Substitutions in a minibinder against a Striga hermonthica protein

The target is a polynucleotidyl transferase, ribonuclease H-like superfamily protein from Striga hermonthica, possibly a single domain of it.

Target sequence: MILHTDGSSMGNLGPFGFGAVLRTHEGVWIEGISGNIGIADNTLAEVIAILEGLTLAVARGCTTLTCYSDSQEALRLINTATVPNHVMGGLIMNIRDKISSIANLRFSHIWREGNSVADRLARRGSKEEAFFTSWAFPPDDLLTPLAKDAAMFPYPRL

Starting binder sequence: SYAEKFVEVFKNYTDLDLTFSIRKVGDDGYSVRVKYKDKSIILIMFPNYNSPDPDDVNVYIYGEKYEFNAKDDETIEKVIEKALEKLLA

A model of the two together, with the target as the first chain:
Amino acid sequence: MILHTDGSSMGNLGPFGFGAVLRTHEGVWIEGISGNIGIADNTLAEVIAILEGLTLAVARGCTTLTCYSDSQEALRLINTATVPNHVMGGLIMNIRDKISSIANLRFSHIWREGNSVADRLARRGSKEEAFFTSWAFPPDDLLTPLAKDAAMFPYPRL
Amino acid sequence: SYAEKFVEVFKNYTDLDLTFSIRKVGDDGYSVRVKYKDKSIILIMFPNYNSPDPDDVNVYIYGEKYEFNAKDDETIEKVIEKALEKLLA
């Protein structure tokens, strides 16, 4: 399975949201999640998105997972040994518990341009009042990005 | 849960028309949303894993750390005052 996660806001002073999408290796939608975080910062939003995404993957019985994030800071915090005194220590410790629950988990950095589905879910979460929404089917505005991923481009664009 | 206790004390602390929601985060953490009109804040709570007291709770608001004891309403009310200060600012 593959998991993409993102934390985002609609502007400098706007609220933050989280987004995550779980898909098969072929890019087929399993479940998406989104939610409003309120007034926050980029790193907190990204860490929440990772924890929520991993919680989803564990609930789905995932044993092999690649988790993509465009936040090098969030990935660094997850991998650093000195966590208990960090402001987000509880979040990081819970992420590590989820990591231990998945037999074959890899984290990979991805550029924002390759994280558009998760980014759209995060932006949706930032605009909506709901703290958490689950998407058993992709929202209509994600159908085109998902179709491009599922089709796999056979040739590079010239 | 300690999150439900927090919300109970919060509801009795003020007459403001507040909306609360509680969501579990990970195995033993909670996220508490407090909404007033078109404003909201989120408090993220986890047990204090470094405390000998099992009722000690760490609270994160905008990356700032606060603490309360689930059995001591006065400590809960101090955190509520900070939450209201941030919410109404």

Every structure and binding outcome described here comes from computational prediction, and none is measured.

The first mutant carries p.Lys35Arg, and the modelled interaction is essentially unchanged. On the binder's second strand, arginine keeps the salt bridge that lysine makes with target Glu129, as suits another long, positive side chain. Nearby, binder Arg33 gains a hydrogen bond to target Asn36. The starting design remains the parent.

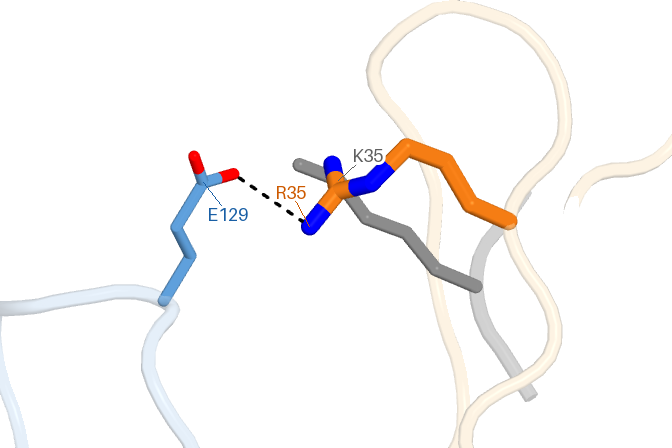
The p.Lys35Arg substitution beside target Glu129, with the old side chain in gray, the new one in orange and target residues in blue. Only one of the repeated predictions is pictured each time, with dashes for its possible hydrogen bonds; the discussion ignores those that don't recur across predictions.

With p.Arg33Val, the modelled interaction gets weaker. Binder Arg33, also on the second strand, lies against target Glu129, forming a salt bridge and a hydrogen bond to its backbone. Short, nonpolar valine can supply neither bond, which may be why this mutant cannot be placed reliably on the target. The parent keeps arginine.

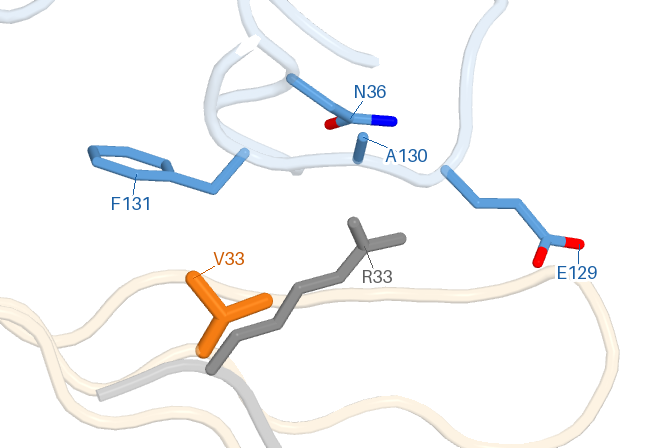
The p.Arg33Val substitution with target Asn36, Glu129, Ala130 and Phe131.

Combining p.Val25Trp + p.Ser31Glu + p.Arg33Val weakens the modelled interaction. In the parent, first-strand Val25 rests against target Leu51 and second-strand Ser31 against target Phe131. The mutant adds bulk at one site and charge at the other, and its placement is uncertain. Since p.Arg33Val is harmful alone, the other two cannot be judged. All three are dropped.

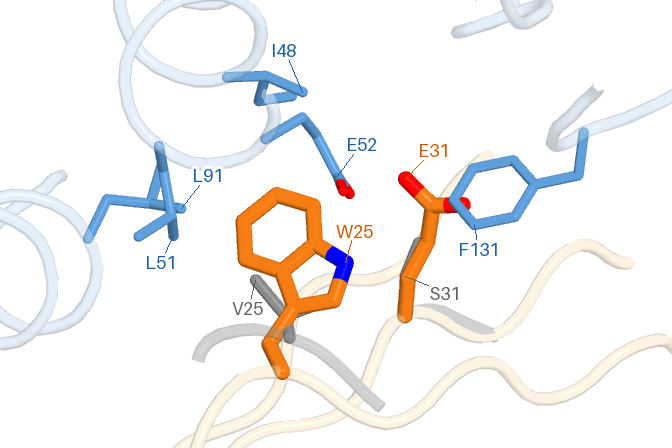
The p.Val25Trp and p.Ser31Glu substitutions laid onto the parent's pose, with target Ile48, Leu51, Glu52, Leu91 and Phe131.

The substitution p.Arg23Phe gives a weaker modelled interaction. From the binder's first strand, Arg23 forms a salt bridge with Glu52 on a target helix and lies against the target's Phe131 and Phe132. Phenylalanine might suit those rings but offers the carboxylate no polar partner. No dependable bound arrangement emerges, and arginine stays.

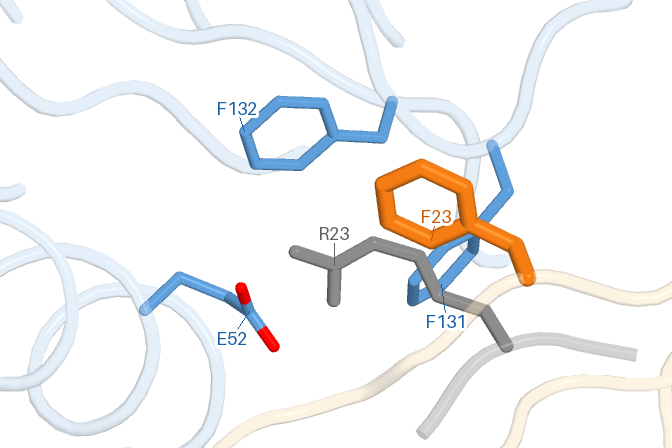
The p.Arg23Phe substitution with target Glu52, Phe131 and Phe132.

For p.Asp27Trp, the modelled interaction is weaker. Asp27, in a binder loop, forms a salt bridge with target Lys98 and a hydrogen bond from its own backbone to target Asn94, although it also sits near the like-charged target Asp97. Tryptophan removes the charge and adds a large ring, either of which could explain why the binding position becomes uncertain. It is not kept.

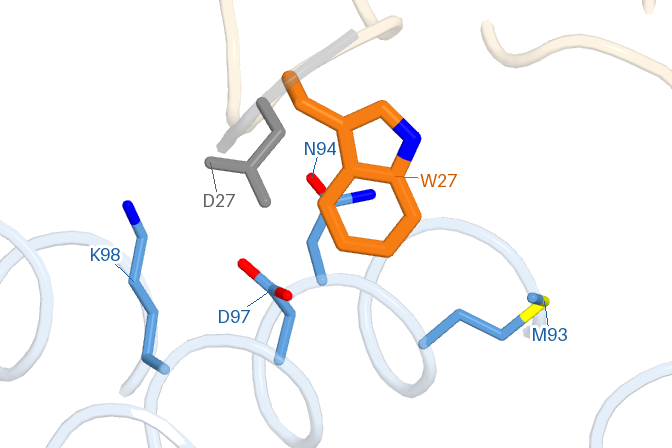
The p.Asp27Trp substitution with target Met93, Asn94, Asp97 and Lys98.

Next comes p.Asp27Arg + p.Ile42Lys + p.Tyr62Trp, which weakens the modelled interaction. Arginine could complement target Asp97 but would repel target Lys98. Lysine puts a charge where the binder's third-strand Ile42 meets the hydrophobic target residues Ile37 and Phe131, and tryptophan enlarges a loop residue that touches target Ile39. With no trustworthy placement and three changes at once, the cause is unresolved. The parent stands.

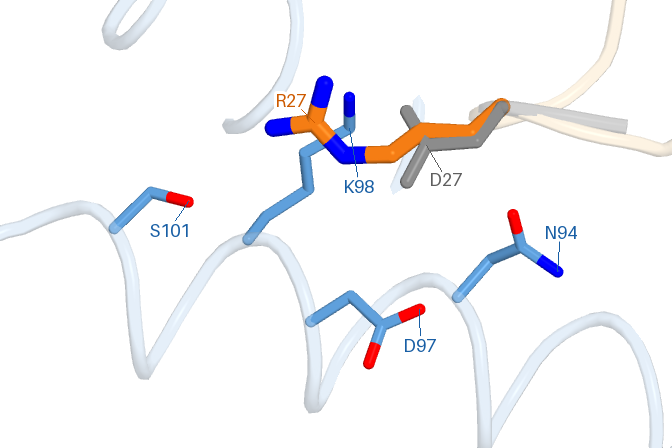
The p.Asp27Arg substitution laid onto the parent's pose, with target Asn94, Asp97, Lys98 and Ser101.

With p.Tyr60Asn, the modelled interaction gets much stronger. Tyr60, on the binder's fourth strand, touches target Val87 and hydrogen-bonds to its backbone. Asparagine keeps the contact but loses the bond, so local bonding does not explain the gain. Elsewhere, binder Ile42 now reaches target Asn36 and Gly38, and binder Phe46 trades contact with target Asn94 for Val87. The smaller side chain may let the binder's sheet settle more snugly. This mutant becomes the parent.

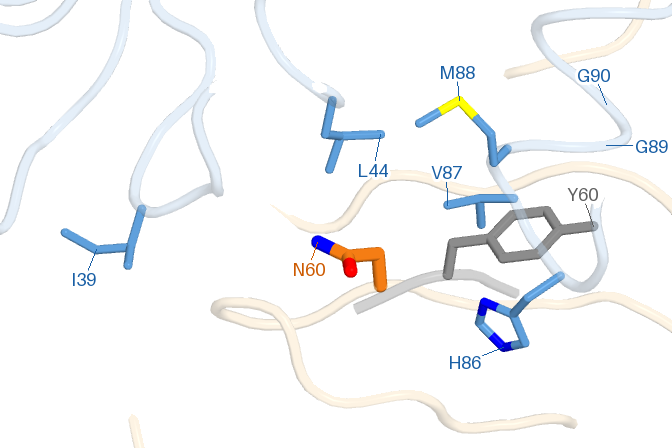
The p.Tyr60Asn substitution with target Ile39, Leu44 and the stretch from His86 to Gly90.

The combination p.Arg33Thr + p.Lys35Ile + p.Ile42Pro makes the modelled interaction much weaker. Thr33 loses the hydrogen bond to the backbone of target Glu129 and only grazes that residue and Phe131, while Ile35 gives up the Glu129 salt bridge. Pro42 retains target Ile37 and Gly38 but loses Asn36 and Phe131, and proline generally disrupts strands. New contacts, including a backbone hydrogen bond between binder Gly63 and target Ile39, do not compensate. The loosened hold on the target's Glu129 loop is a plausible cause, though no one substitution can be blamed. None is kept.

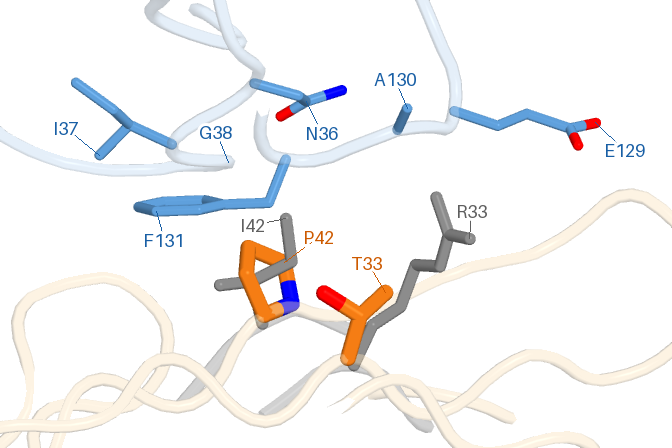
The p.Ile42Pro and p.Arg33Thr substitutions with target Asn36, Ile37, Gly38, Glu129, Ala130 and Phe131.

Introducing p.Lys65His strengthens the modelled interaction. On the binder's fifth strand, lysine simply leans against target His86, whereas histidine also hydrogen-bonds to it. Binder Asn50 and Asn58 gain hydrogen bonds to the backbone of target Pro84 and His86, respectively, and Asn58 reaches target Val87. A compact polar ring seems to help the binder engage this loop. The new parent carries Asn60 and His65.

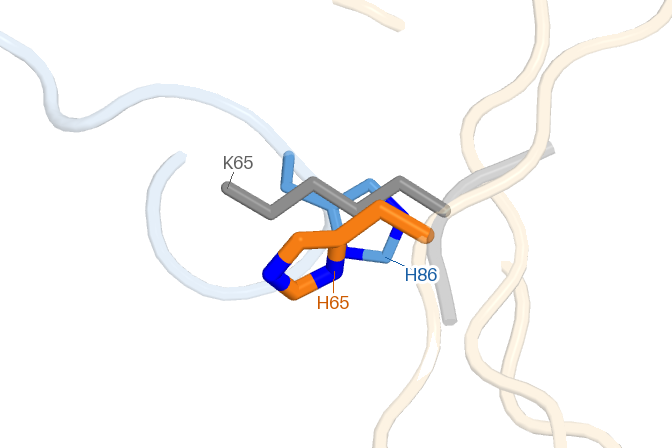
The p.Lys65His substitution with target His86.

Under p.Arg23Tyr + p.Glu64Lys + p.His65Tyr, the modelled interaction gets weaker. Tyr23 touches target Phe131 but loses Phe132 and the Glu52 salt bridge, and binder Ser21, Arg33 and Ile42 all slip off Phe131. Tyr65 contacts target His86 and Val87 without histidine's hydrogen bond. Fifth-strand position 64 makes no lasting target contact with either charge. The losses at 23 or 65 could be responsible, and the parent is retained.

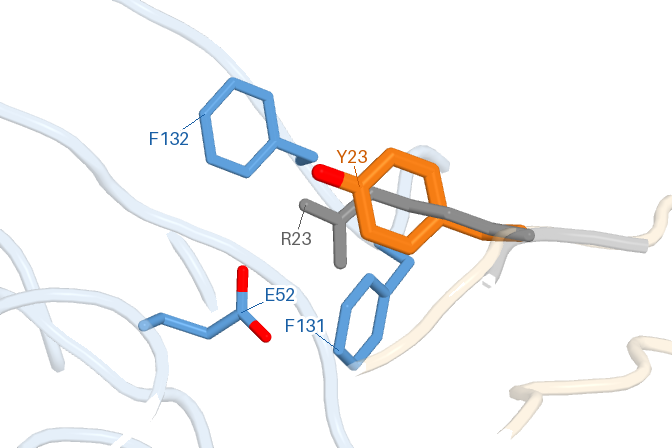
The p.Arg23Tyr substitution with target Glu52, Phe131 and Phe132.

The substitution p.Val25Arg leaves the modelled interaction about level. In this parent, Val25 only brushes target Leu51, Glu52 and Asn94. The longer arginine forms a salt bridge with Glu52 and a hydrogen bond to the backbone of target Asn36, while binder Ser21 loses target Phe131. The new bonds may add little because binder Arg23 already pairs with Glu52. Valine stays in the parent.

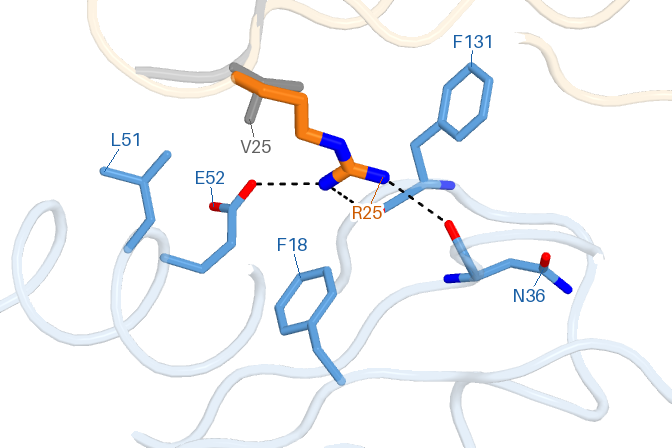
The p.Val25Arg substitution with target Phe18, Asn36, Leu51, Glu52 and Phe131.

With p.Arg23Met, the modelled interaction weakens. Methionine is long and flexible enough to touch target Phe131, but the Glu52 salt bridge and the Phe132 contact disappear. Binder Val25 picks up Phe131 as Ser21, Arg33 and Ile42 lose it. Together with the phenylalanine result, this suggests that nonpolar contact alone is a poor replacement for arginine here. Methionine is discarded.

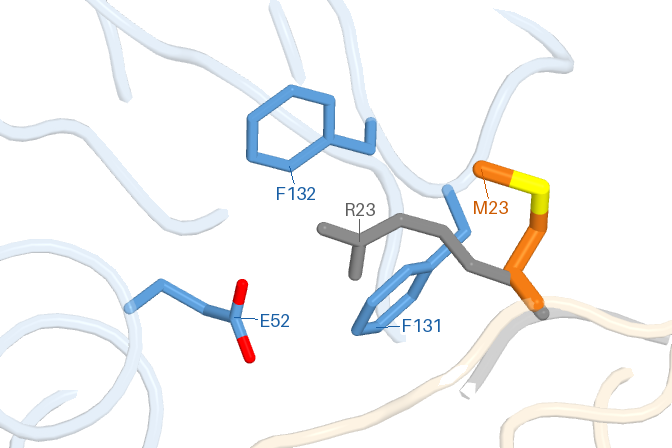
The p.Arg23Met substitution with target Glu52, Phe131 and Phe132.

The modelled interaction holds steady with p.Asn58Asp. On the binder's fourth strand, the similarly shaped aspartate still touches target His86 and Val87, but it lacks the amide donor and loses the hydrogen bond to the His86 backbone. That bond appears dispensable. The parent keeps asparagine.

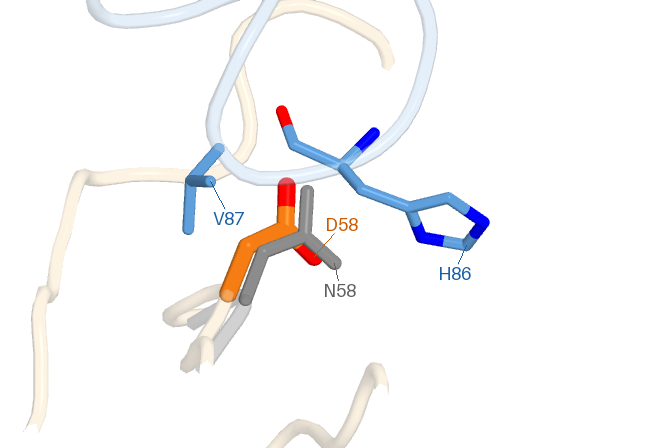
The p.Asn58Asp substitution with target His86 and Val87.

Likewise, p.Val32Ile makes no appreciable difference to the modelled interaction. Both side chains at this second-strand position only skim target Phe131, so the extra carbon has little to meet. Binder Phe46 gains contact with target Leu51, while binder Arg33 no longer lies against target Glu129. The substitution is not adopted.

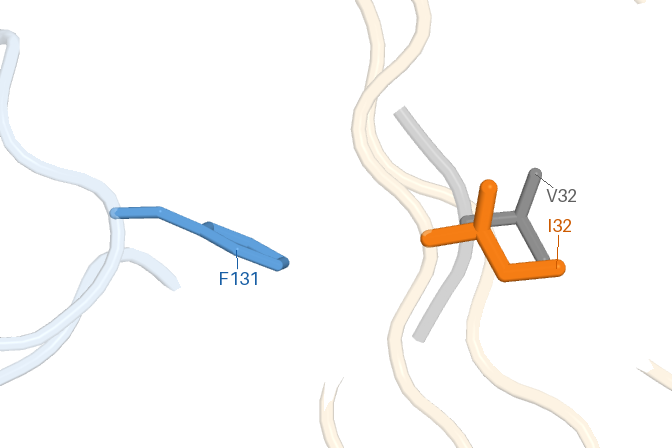
The p.Val32Ile substitution with target Phe131.

For p.Ile44Leu, the modelled interaction stays about the same. Third-strand Ile44 makes only glancing contact with target Ile37, Ile48 and Val87. Leucine sits more firmly against Val87, but binder Asn58 loses that residue and its hydrogen bond to the backbone of target His86. The changes may offset each other, and isoleucine remains.

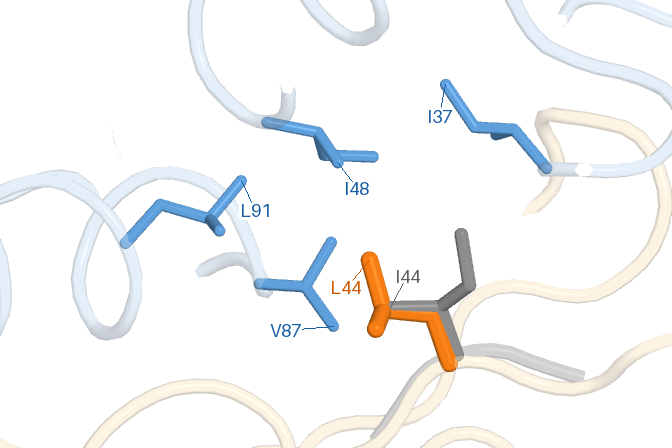
The p.Ile44Leu substitution with target Ile37, Ile48, Val87 and Leu91.

A mutant carrying p.Lys35Tyr shows a weaker modelled interaction. Tyrosine hardly reaches target Glu129 and cannot replace the salt bridge. Binder Arg33 also stops lying against Glu129, and binder Ile42 loses target Phe131. Since arginine is tolerated at 35, positive charge is probably what matters. Lysine stays.

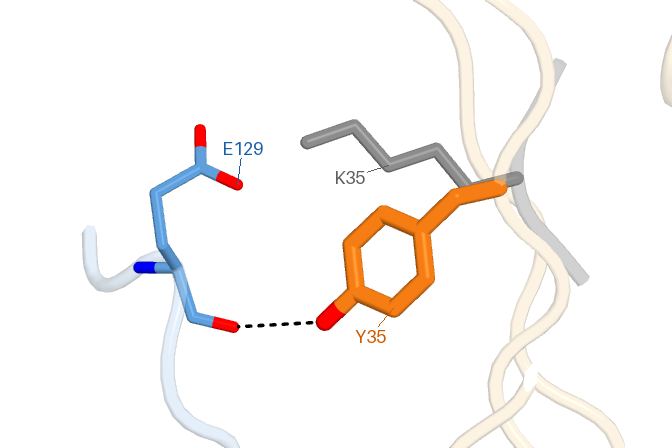
The p.Lys35Tyr substitution with target Glu129.

With p.Arg23Tyr + p.Asn58Ser + p.Tyr62Glu, the modelled interaction is roughly unchanged. Tyr23 again keeps target Phe131 while losing Glu52 and Phe132. Ser58 touches target His86 and Val87 without the hydrogen bond, and Glu62 preserves the contact with target Ile39. Binder Arg33 forms a salt bridge with target Glu129, and the backbone of binder Gly26 hydrogen-bonds to Glu52. These might balance the losses, although the Gly26 bond also appears in the earlier, weaker Tyr23 mutant. The parent is unchanged.

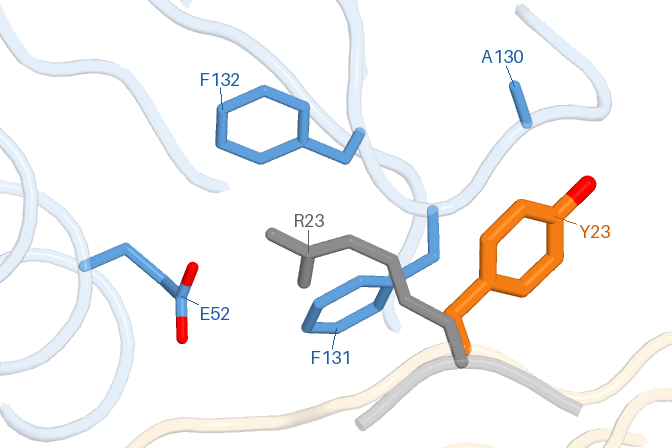
The p.Arg23Tyr substitution with target Glu52, Ala130, Phe131 and Phe132.

The combination p.Arg23Tyr + p.Val25Arg + p.Tyr62Glu makes the modelled interaction stronger. Arg25 supplies the salt bridge to target Glu52, hydrogen-bonds to the backbone of target Asn36 and lies against target Ile48. Tyr23 now hydrogen-bonds to Glu52 and touches both target Phe131 and Phe132, while Glu62 still meets target Ile39. Positions 23 and 25 seem to cooperate, with arginine providing the charge and tyrosine a ring and a hydroxyl. However, p.Val25Arg alone is neutral and the other two are never isolated, so the credit belongs to the set. All three are kept.

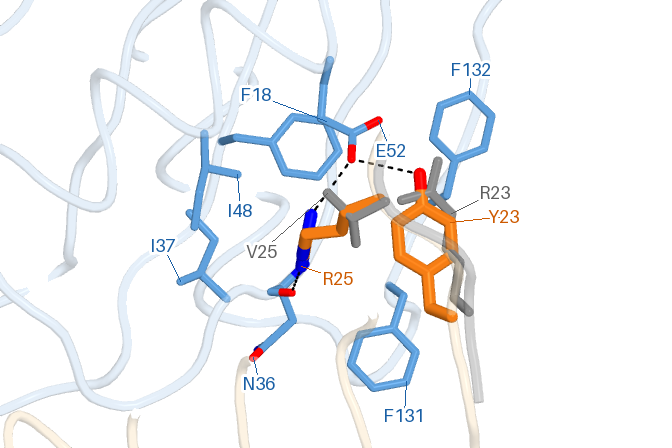
The p.Val25Arg and p.Arg23Tyr substitutions with target Phe18, Asn36, Ile37, Ile48, Glu52, Phe131 and Phe132.

This mutant is the best overall, carrying p.Arg23Tyr + p.Val25Arg + p.Tyr60Asn + p.Tyr62Glu + p.Lys65His. Its modelled interaction is much stronger than the starting design's, and its interface is predicted with confidence.

Final binder sequence: SYAEKFVEVFKNYTDLDLTFSIYKRGDDGYSVRVKYKDKSIILIMFPNYNSPDPDDVNVNIEGEHYEFNAKDDETIEKVIEKALEKLLA

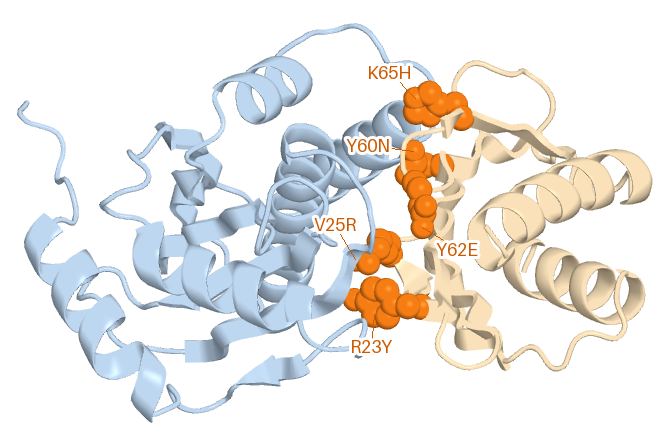
The final complex, with the target in pale blue, the binder in pale orange and side chains that differ from the start as orange spheres.

The predictions favor a binder that answers this target's charges. Target Glu52 is best served by Arg25 together with Tyr23, whose ring also meets target Phe131 and Phe132. Target Glu129 favors arginine at binder position 33 and lysine or arginine at 35, and target Lys98 pairs with binder Asp27. Between these sites, binder Ile42 provides hydrophobic contact with target Ile37 and Phe131, and binder Phe46 with target Val87 and Leu91. Around target His86 and Val87, the predictions favor compact polar residues, above all asparagine at 60, along with histidine at 65. Binder positions 32, 44 and 58 tolerate conservative changes without benefit.

The predictions argue against phenylalanine or methionine alone at 23, tryptophan at 27, valine at 33, and tyrosine at 35 or 60. Lysine and proline at 42 also look risky, though both appear only alongside other substitutions.